Client: The target is the FAD-binding FR-type domain of Salmonella typhi flavohemoprotein, and the site is a patch of strands and adjoining loops.

Target sequence: EGTRPFRIVAKTPRSALITSFEFEPVDGGTVAEYRPGQYLGVWLKPEGFAHQEIRQYSLTRKPDGKGYRIAVKREDGGQVSNWLHHHANVGDVVHLAAPAGDFFMN

Starting minibinder, 93 residues: SEEARKAFRRRVAELLFDLAGLSEEALKKFKEYGLDDYVPALLNDDNFDDDDMEELKVIITLFMNDVAKEKGLPPFPSNMTFADMEAAYKKLQ

Predicted complex (target, then binder):
Amino acid sequence: EGTRPFRIVAKTPRSALITSFEFEPVDGGTVAEYRPGQYLGVWLKPEGFAHQEIRQYSLTRKPDGKGYRIAVKREDGGQVSNWLHHHANVGDVVHLAAPAGDFFMN
Amino acid sequence: SEEARKAFRRRVAELLFDLAGLSEEALKKFKEYGLDDYVPALLNDDNFDDDDMEELKVIITLFMNDVAKEKGLPPFPSNMTFADMEAAYKKLQ
Repeated sequence: EGTRPFRIVAKTPRSALITSFEFEPVDGGTVAEYRPGQYLGVWLKPEGFAHQEIRQYSLTRKPDGKGYRIAVKREDGGQVSNWLHHHANVGDVVHLAAPAGDFFMN
Repeated sequence: SEEARKAFRRRVAELLFDLAGLSEEALKKFKEYGLDDYVPALLNDDNFDDDDMEELKVIITLFMNDVAKEKGLPPFPSNMTFADMEAAYKKLQ
């Protein structure tokens, strides 16, 4: 119930600090609805990491029922954000939690 | 209407100019976030769509939070509209 495997289907650099990632579920099923302002929990343990890491990144498009898109800011010294920017590729699998956050005010 | 859409985009471009003008340090960050590229896209690119606008909101929020952190201010809400941002950026002046 915590997470579900998703495949990176697109990786798009936007700037020096921002890269977009698009995900679709490995199981081909539908994805949860969400609202603007919510976050996607990304769970990963790339080769060489001592532990599983969890980060939250903002969802960047309206729900389409097929997958998710997030913006990842690269943080100086940030282990996960730097791995996503420099080493993650289309085809890689990460585990995603359902969208969360209740800052939505619409 | 097309006129309302263009007027709204001009307002968003004006917000981007205001953010870029906060300080010399803010302008440097503004460019590192790629926000300077959004100005011509907003004004001139007919293919710039609602998903692009949503992504722009997220990137502006990340930028504003970066500037806020330097000033010792708390982060902004993750669900700001562009109108919310027009009001909120004044806290960074």

How do they meet?

Consultant: All structures and binding effects discussed here are computed, not measured. Binder helix 2 lies against target S15, L17, I18 and K73. Helix 4 crosses target S58 and T60, bringing acidic side chains toward the target's basic R14, R61, K62, R69 and K73. A binder loop reaches target G37, Y39 and F103. Each mutant is compared with its parent, the best design so far.

Client: What does E32M do? In helix 2, E32 rests on target L17 and hydrogen-bonds through its backbone to S15 and L17.

Consultant: Predicted affinity is essentially unchanged, so the parent stays. Methionine keeps those contacts and adds a backbone bond with target A16. The bonding here uses the main chain, which probably explains the tolerance.

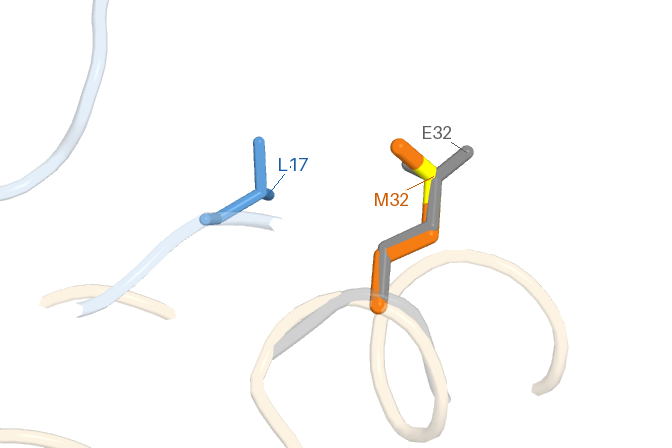
E32M beside target L17, with the old side chain gray, the new one orange and the target blue. Dashes in these pictures mark polar contacts in a single prediction; a bond that most other predictions lack is treated as absent in the text.

Client: And N79D, at the loop residue lying against target F103?

Consultant: Predicted affinity holds about level, and N79 is retained. Aspartate also contacts F103, presumably because it is so close to asparagine in size and shape.

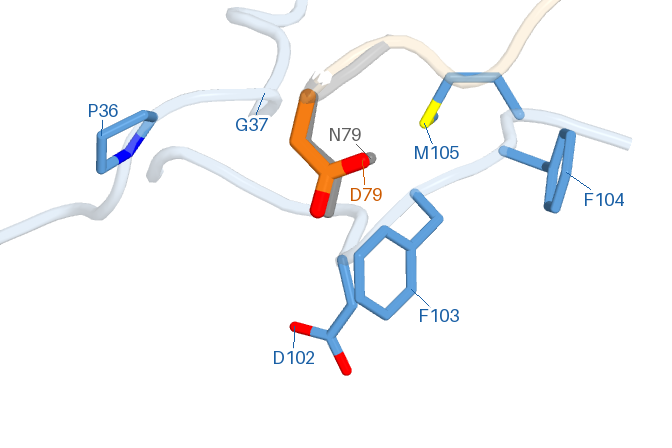
N79D with target G37, F103 and their neighbors.

Client: What about Y33T, D52L, E54D and V58R? Y33 touches target L17, I18 and K73 and hydrogen-bonds to K73 and S15. In helix 4, D52 grazes target R69, E54 meets T60 and R61, and V58 covers S58 and T60.

Consultant: Predicted affinity decreases sharply, and the binder cannot be placed reliably. Threonine lacks tyrosine's reach, and arginine may crowd the space valine fills, but the mutations' effects cannot be separated.

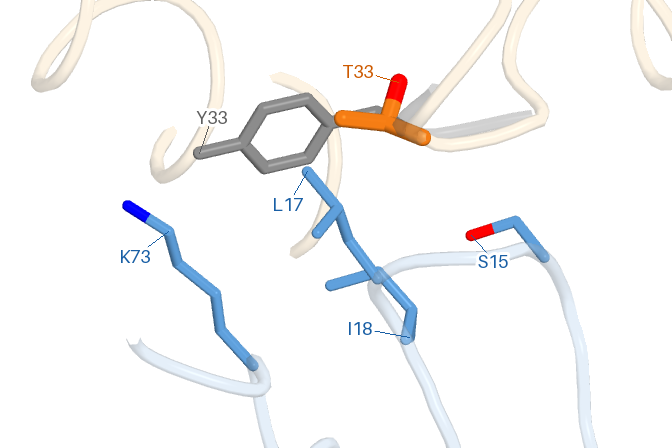
Y33T overlaid on the parent's pose, with target S15, L17, I18 and K73.

Client: Suppose Y33D comes with D51E, D66E and S78N. Binder Y33 and D66 both engage target K73, the latter by a salt bridge. D51 contacts target R61, K62 and R69, and S78 sits on G37 and Y39.

Consultant: There is a large decrease in predicted affinity, with no trustworthy binding arrangement. Removing the aromatic ring from beside the nonpolar L17 and I18 is one plausible cause among several.

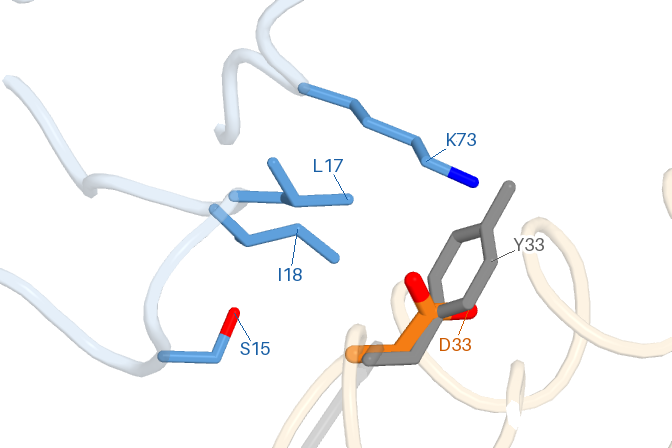
Y33D near target S15, L17, I18 and K73.

Client: How does N79H fare, back at the contact with target F103?

Consultant: Predicted affinity decreases greatly. Histidine touches target G37 and F104 as well as F103, but binder E54 loses target R61, and binder E55 loses its backbone bond with T60. The bulkier ring may gain local contacts at the price of unseating helix 4.

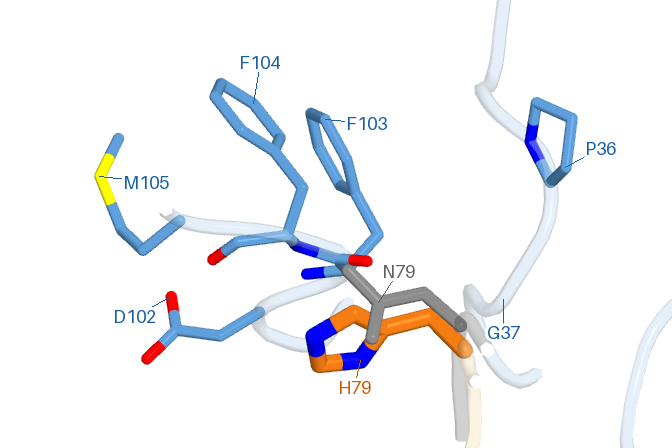
N79H among target G37, F103 and F104.

Client: What about D51N? This helix 4 aspartate leans on target R61, hydrogen-bonds to the K62 backbone, and bonds to R69 through its own backbone.

Consultant: Predicted affinity increases, and this mutant becomes the parent. Asparagine makes the same contacts, so they apparently need no negative charge, while binder E54 lets go of target T60 and R61. An amide can donate as well as accept hydrogen bonds, which might suit the target backbone, but the contacts do not explain the gain.

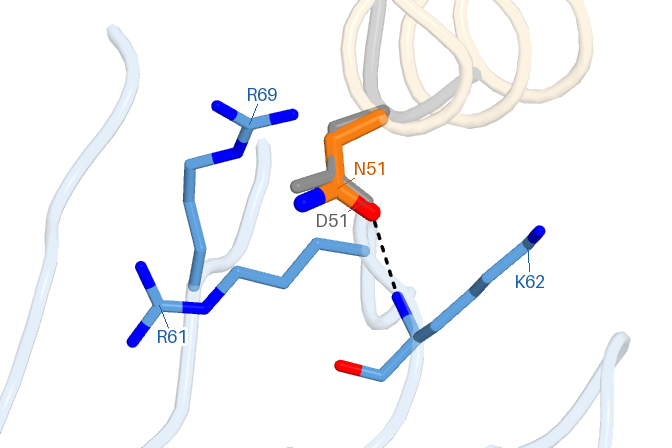
D51N with target R61, K62 and R69.

Client: And S78A? The serine hydrogen-bonds to the backbone of target G37 and nestles against G37 and Y39.

Consultant: That decreases predicted affinity. Alanine only brushes G37, and binder E55 loses its packing against target R69. The serine hydroxyl probably anchors this loop, which a methyl group cannot do.

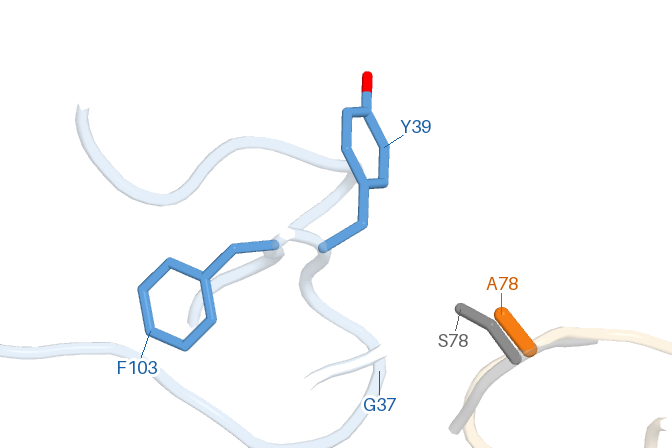
S78A beside target G37, Y39 and F103.

Client: What happens with E55N? In helix 4, E55 forms a salt bridge with target R14, hydrogen-bonds to S20, pairs backbones with T60 and touches R69.

Consultant: A steep decrease in predicted affinity follows, leaving no dependable pose. Asparagine is shorter and neutral, so it cannot form the salt bridge and may fall short of S20. Trading an acid for an amide evidently depends on what that acid is doing.

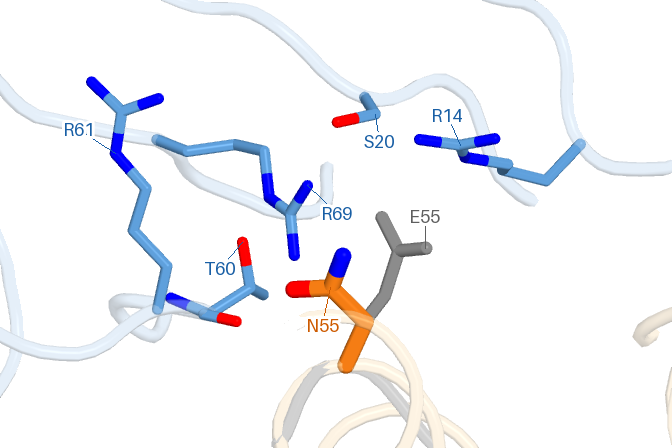
E55N overlaid on the parent's pose, with target R14, S20, T60 and R69.

Client: Consider E32N, D50P, E54Q and I59T. E32 holds target S15 and L17. In helix 4, D50 makes a salt bridge with target K62, E54 now touches K62 too, and I59 rests on I18.

Consultant: Predicted affinity decreases markedly. N32 preserves the old contacts, but P50 has no lasting partner, Q54 shifts to target T60, and T59 hardly reaches I18. Binder E55 gains a hydrogen bond to T60 while losing their backbone pairing and its packing against R14 and R69. The lost salt bridge, a proline in the helix and thinner hydrophobic contact could all contribute.

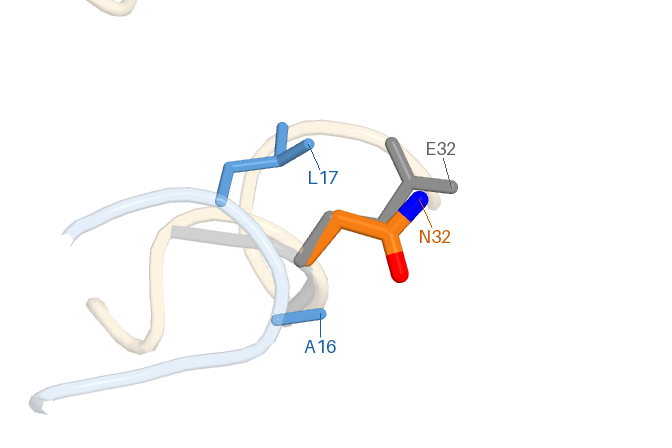
E32N next to target A16 and L17.

Client: How about K6R, D18A, N51D and S78D? K6 and D18, in helix 1, have no stable target contact. N51 meets target R61, K62 and R69, and S78 bonds to G37.

Consultant: This combination strongly decreases predicted affinity. R6 and A18 remain out of contact and D51 keeps the same partners, but D78 disengages, although binder E54 and N79 pick up target T60 and G37, respectively. Undoing D51N and losing the serine anchor are the likeliest reasons, given the single mutants at those positions.

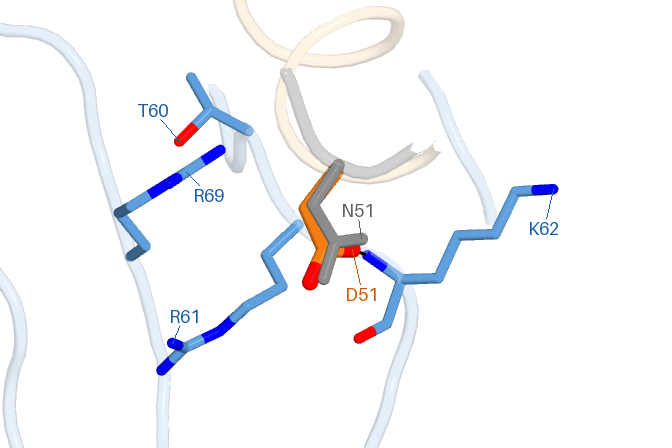
N51D with target T60, R61, K62 and R69.

Client: What of E54Y, E55P, V58T and N79H? On the target, E54 touches K62, E55 engages R14, S20, T60 and R69, V58 covers S58 and T60, and N79 contacts F103 and its backbone.

Consultant: Predicted affinity decreases heavily, and no convincing complex emerges. Proline removes the E55 salt bridge and may distort helix 4, while N79H is already unfavorable alone. Little can be concluded about the other mutations.

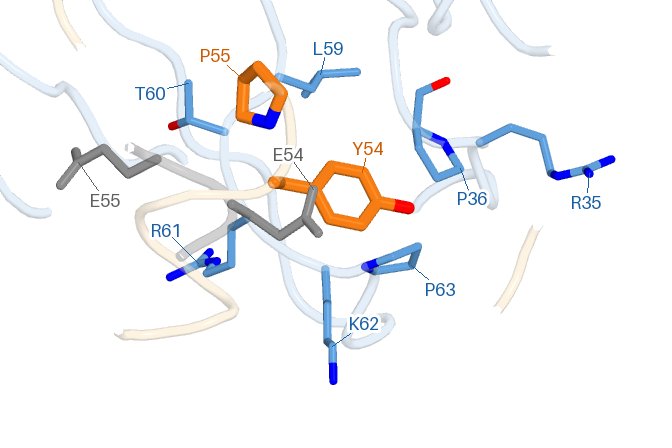
E54Y and E55P near target T60, R61 and K62.

Client: And L42A, N44F, K57R and L62M? L42 and N44 in helix 3 and K57 in helix 4 make no persistent target contact. L62, also in helix 4, just grazes target I18.

Consultant: Here predicted affinity increases, and all four mutations pass into the new parent. M62 settles against target A71, R57 brushes P36 and G37, and binder E54 regains target T60. A42 and F44 stay off the interface. Flexible methionine may fit the nonpolar patch better than branched leucine, though no mutant isolates it and changes within the binder could matter too.

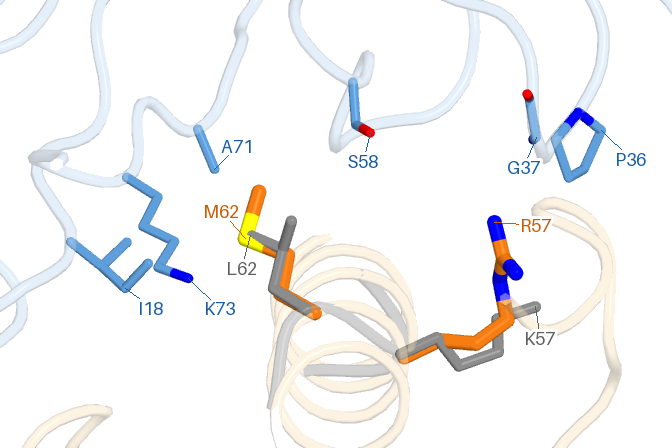
L62M and K57R with target I18, P36, G37 and A71.

Client: What do E32D, G34A, I59Q and S78T do? The E32 backbone bonds to target S15, A16 and L17, and loop residue G34 skims S15. I59 lies on target I18, and S78 on G37 and Y39.

Consultant: They bring a large decrease in predicted affinity. D32 still touches L17 but loses its backbone bonds, and binder Y33 loses its S15 bond and K73 packing. A34 presses on S15, Q59 stays on I18, and T78 keeps the G37 bond while trading Y39 for F103. Disturbed backbone geometry around helix 2 is a plausible cause, as is a polar group against I18.

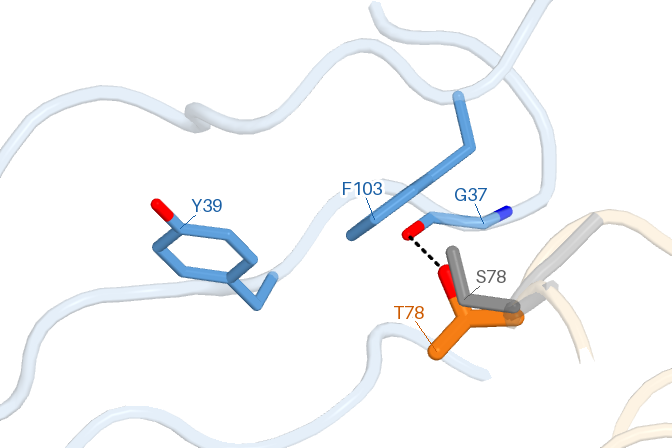
S78T beside target G37, Y39 and F103.

Client: Take D50E, I59Q, D66N and P77S. D50 now only skims target K62, I59 contacts I18, D66 pairs with K73, and loop residue P77 lightly touches M105 and N106.

Consultant: Predicted affinity decreases severely, and the binder's placement is uncertain. Neutralizing D66 removes the charge that pairs with K73, and glutamine probably suits the greasy I18 poorly, but neither mutation is tested alone.

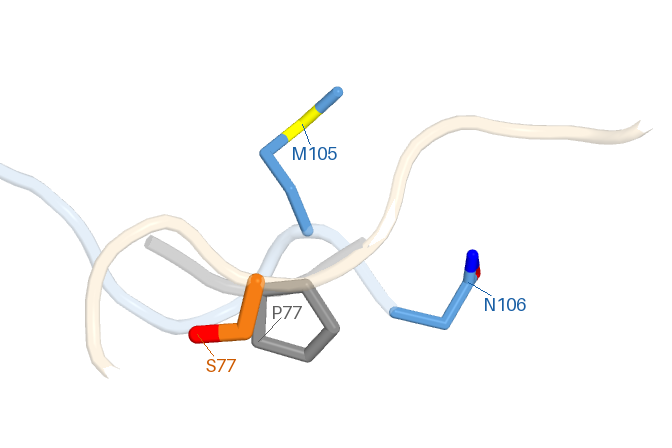
P77S overlaid on the parent's pose, with target M105 and N106.

Client: What about E32F, Y33Q, D50W and S78N? E32 and Y33 hold the target loop from S15 to L17, with Y33 also on I18 and K73. D50 is near target K62, and S78 bonds to G37.

Consultant: The decrease in predicted affinity is large, and the binder docks differently. F32 meets target I18, A71 and the K73 backbone, Q33 touches K73, W50 finds no stable partner, and N78 moves over to R14. Replacing both the tyrosine and the serine may remove anchors that set the parent's orientation.

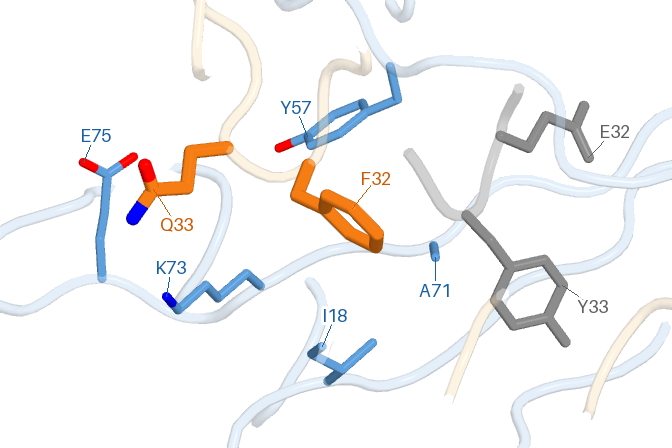
Y33Q and E32F, with the parent overlaid on the mutant's pose, near target I18, A71 and K73.

Client: And Y33M, E54R, E55D and P77S? On the target, Y33 contacts S15, L17, I18 and K73, while E54 meets T60 and R61. E55 now forms salt bridges with R14 and R69, and P77 grazes M105 and N106.

Consultant: Predicted affinity decreases drastically, with no reliable pose to inspect. Aspartate keeps the charge but may lack glutamate's reach, arginine faces an already positive surface, and methionine cannot replace tyrosine's hydroxyl. Any of these could contribute.

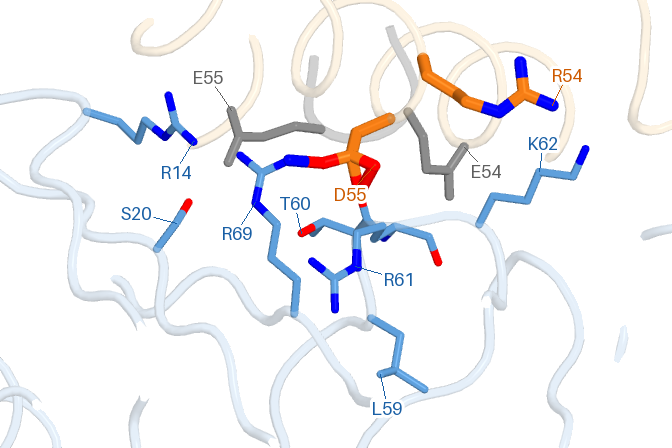
E55D and E54R among target R14, S20, T60, R61 and R69.

Client: Which design is best overall?

Consultant: The one carrying L42A, N44F, D51N, K57R and L62M. Its predicted affinity is far above the starting design's, and its interface is modelled with confidence.

Its sequence: SEEARKAFRRRVAELLFDLAGLSEEALKKFKEYGLDDYVPAALFDDNFDDNDMEELRVIITMFMNDVAKEKGLPPFPSNMTFADMEAAYKKLQ

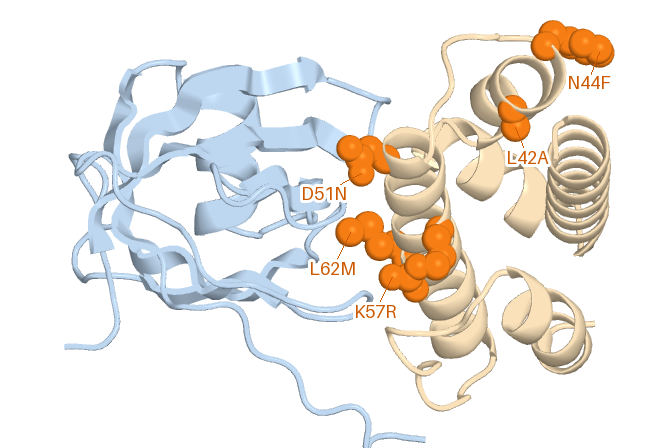
The whole final complex, with the target pale blue, the binder pale orange and side chains that differ from the start as orange spheres.

Client: So what does this target want from a binder?

Consultant: The predictions favor a long acidic side chain at binder position 55, reaching target R14, S20 and R69, and a serine at 78 to bond with the G37 backbone. They prefer neutral asparagine to aspartate at 51, despite the basic surroundings, and a compact asparagine or aspartate at 79 against F103. Position 32 bonds through its backbone and accepts glutamate or methionine. Single mutants support those choices.

Less certainly, since the evidence comes from combined mutations, they favor tyrosine at 33 against target L17, I18 and K73, and aspartate at 66 to pair with K73. They also favor a nonpolar face on helix 4, with binder V58 on target S58 and T60, I59 on I18, and M62 on A71.

The predictions argue against shortening and neutralizing E55, removing the S78 hydroxyl or putting histidine at 79. More tentatively, they disfavor losing the Y33 ring, placing polar residues at 59, and introducing proline at 50 or 55 or arginine at 54 or 58.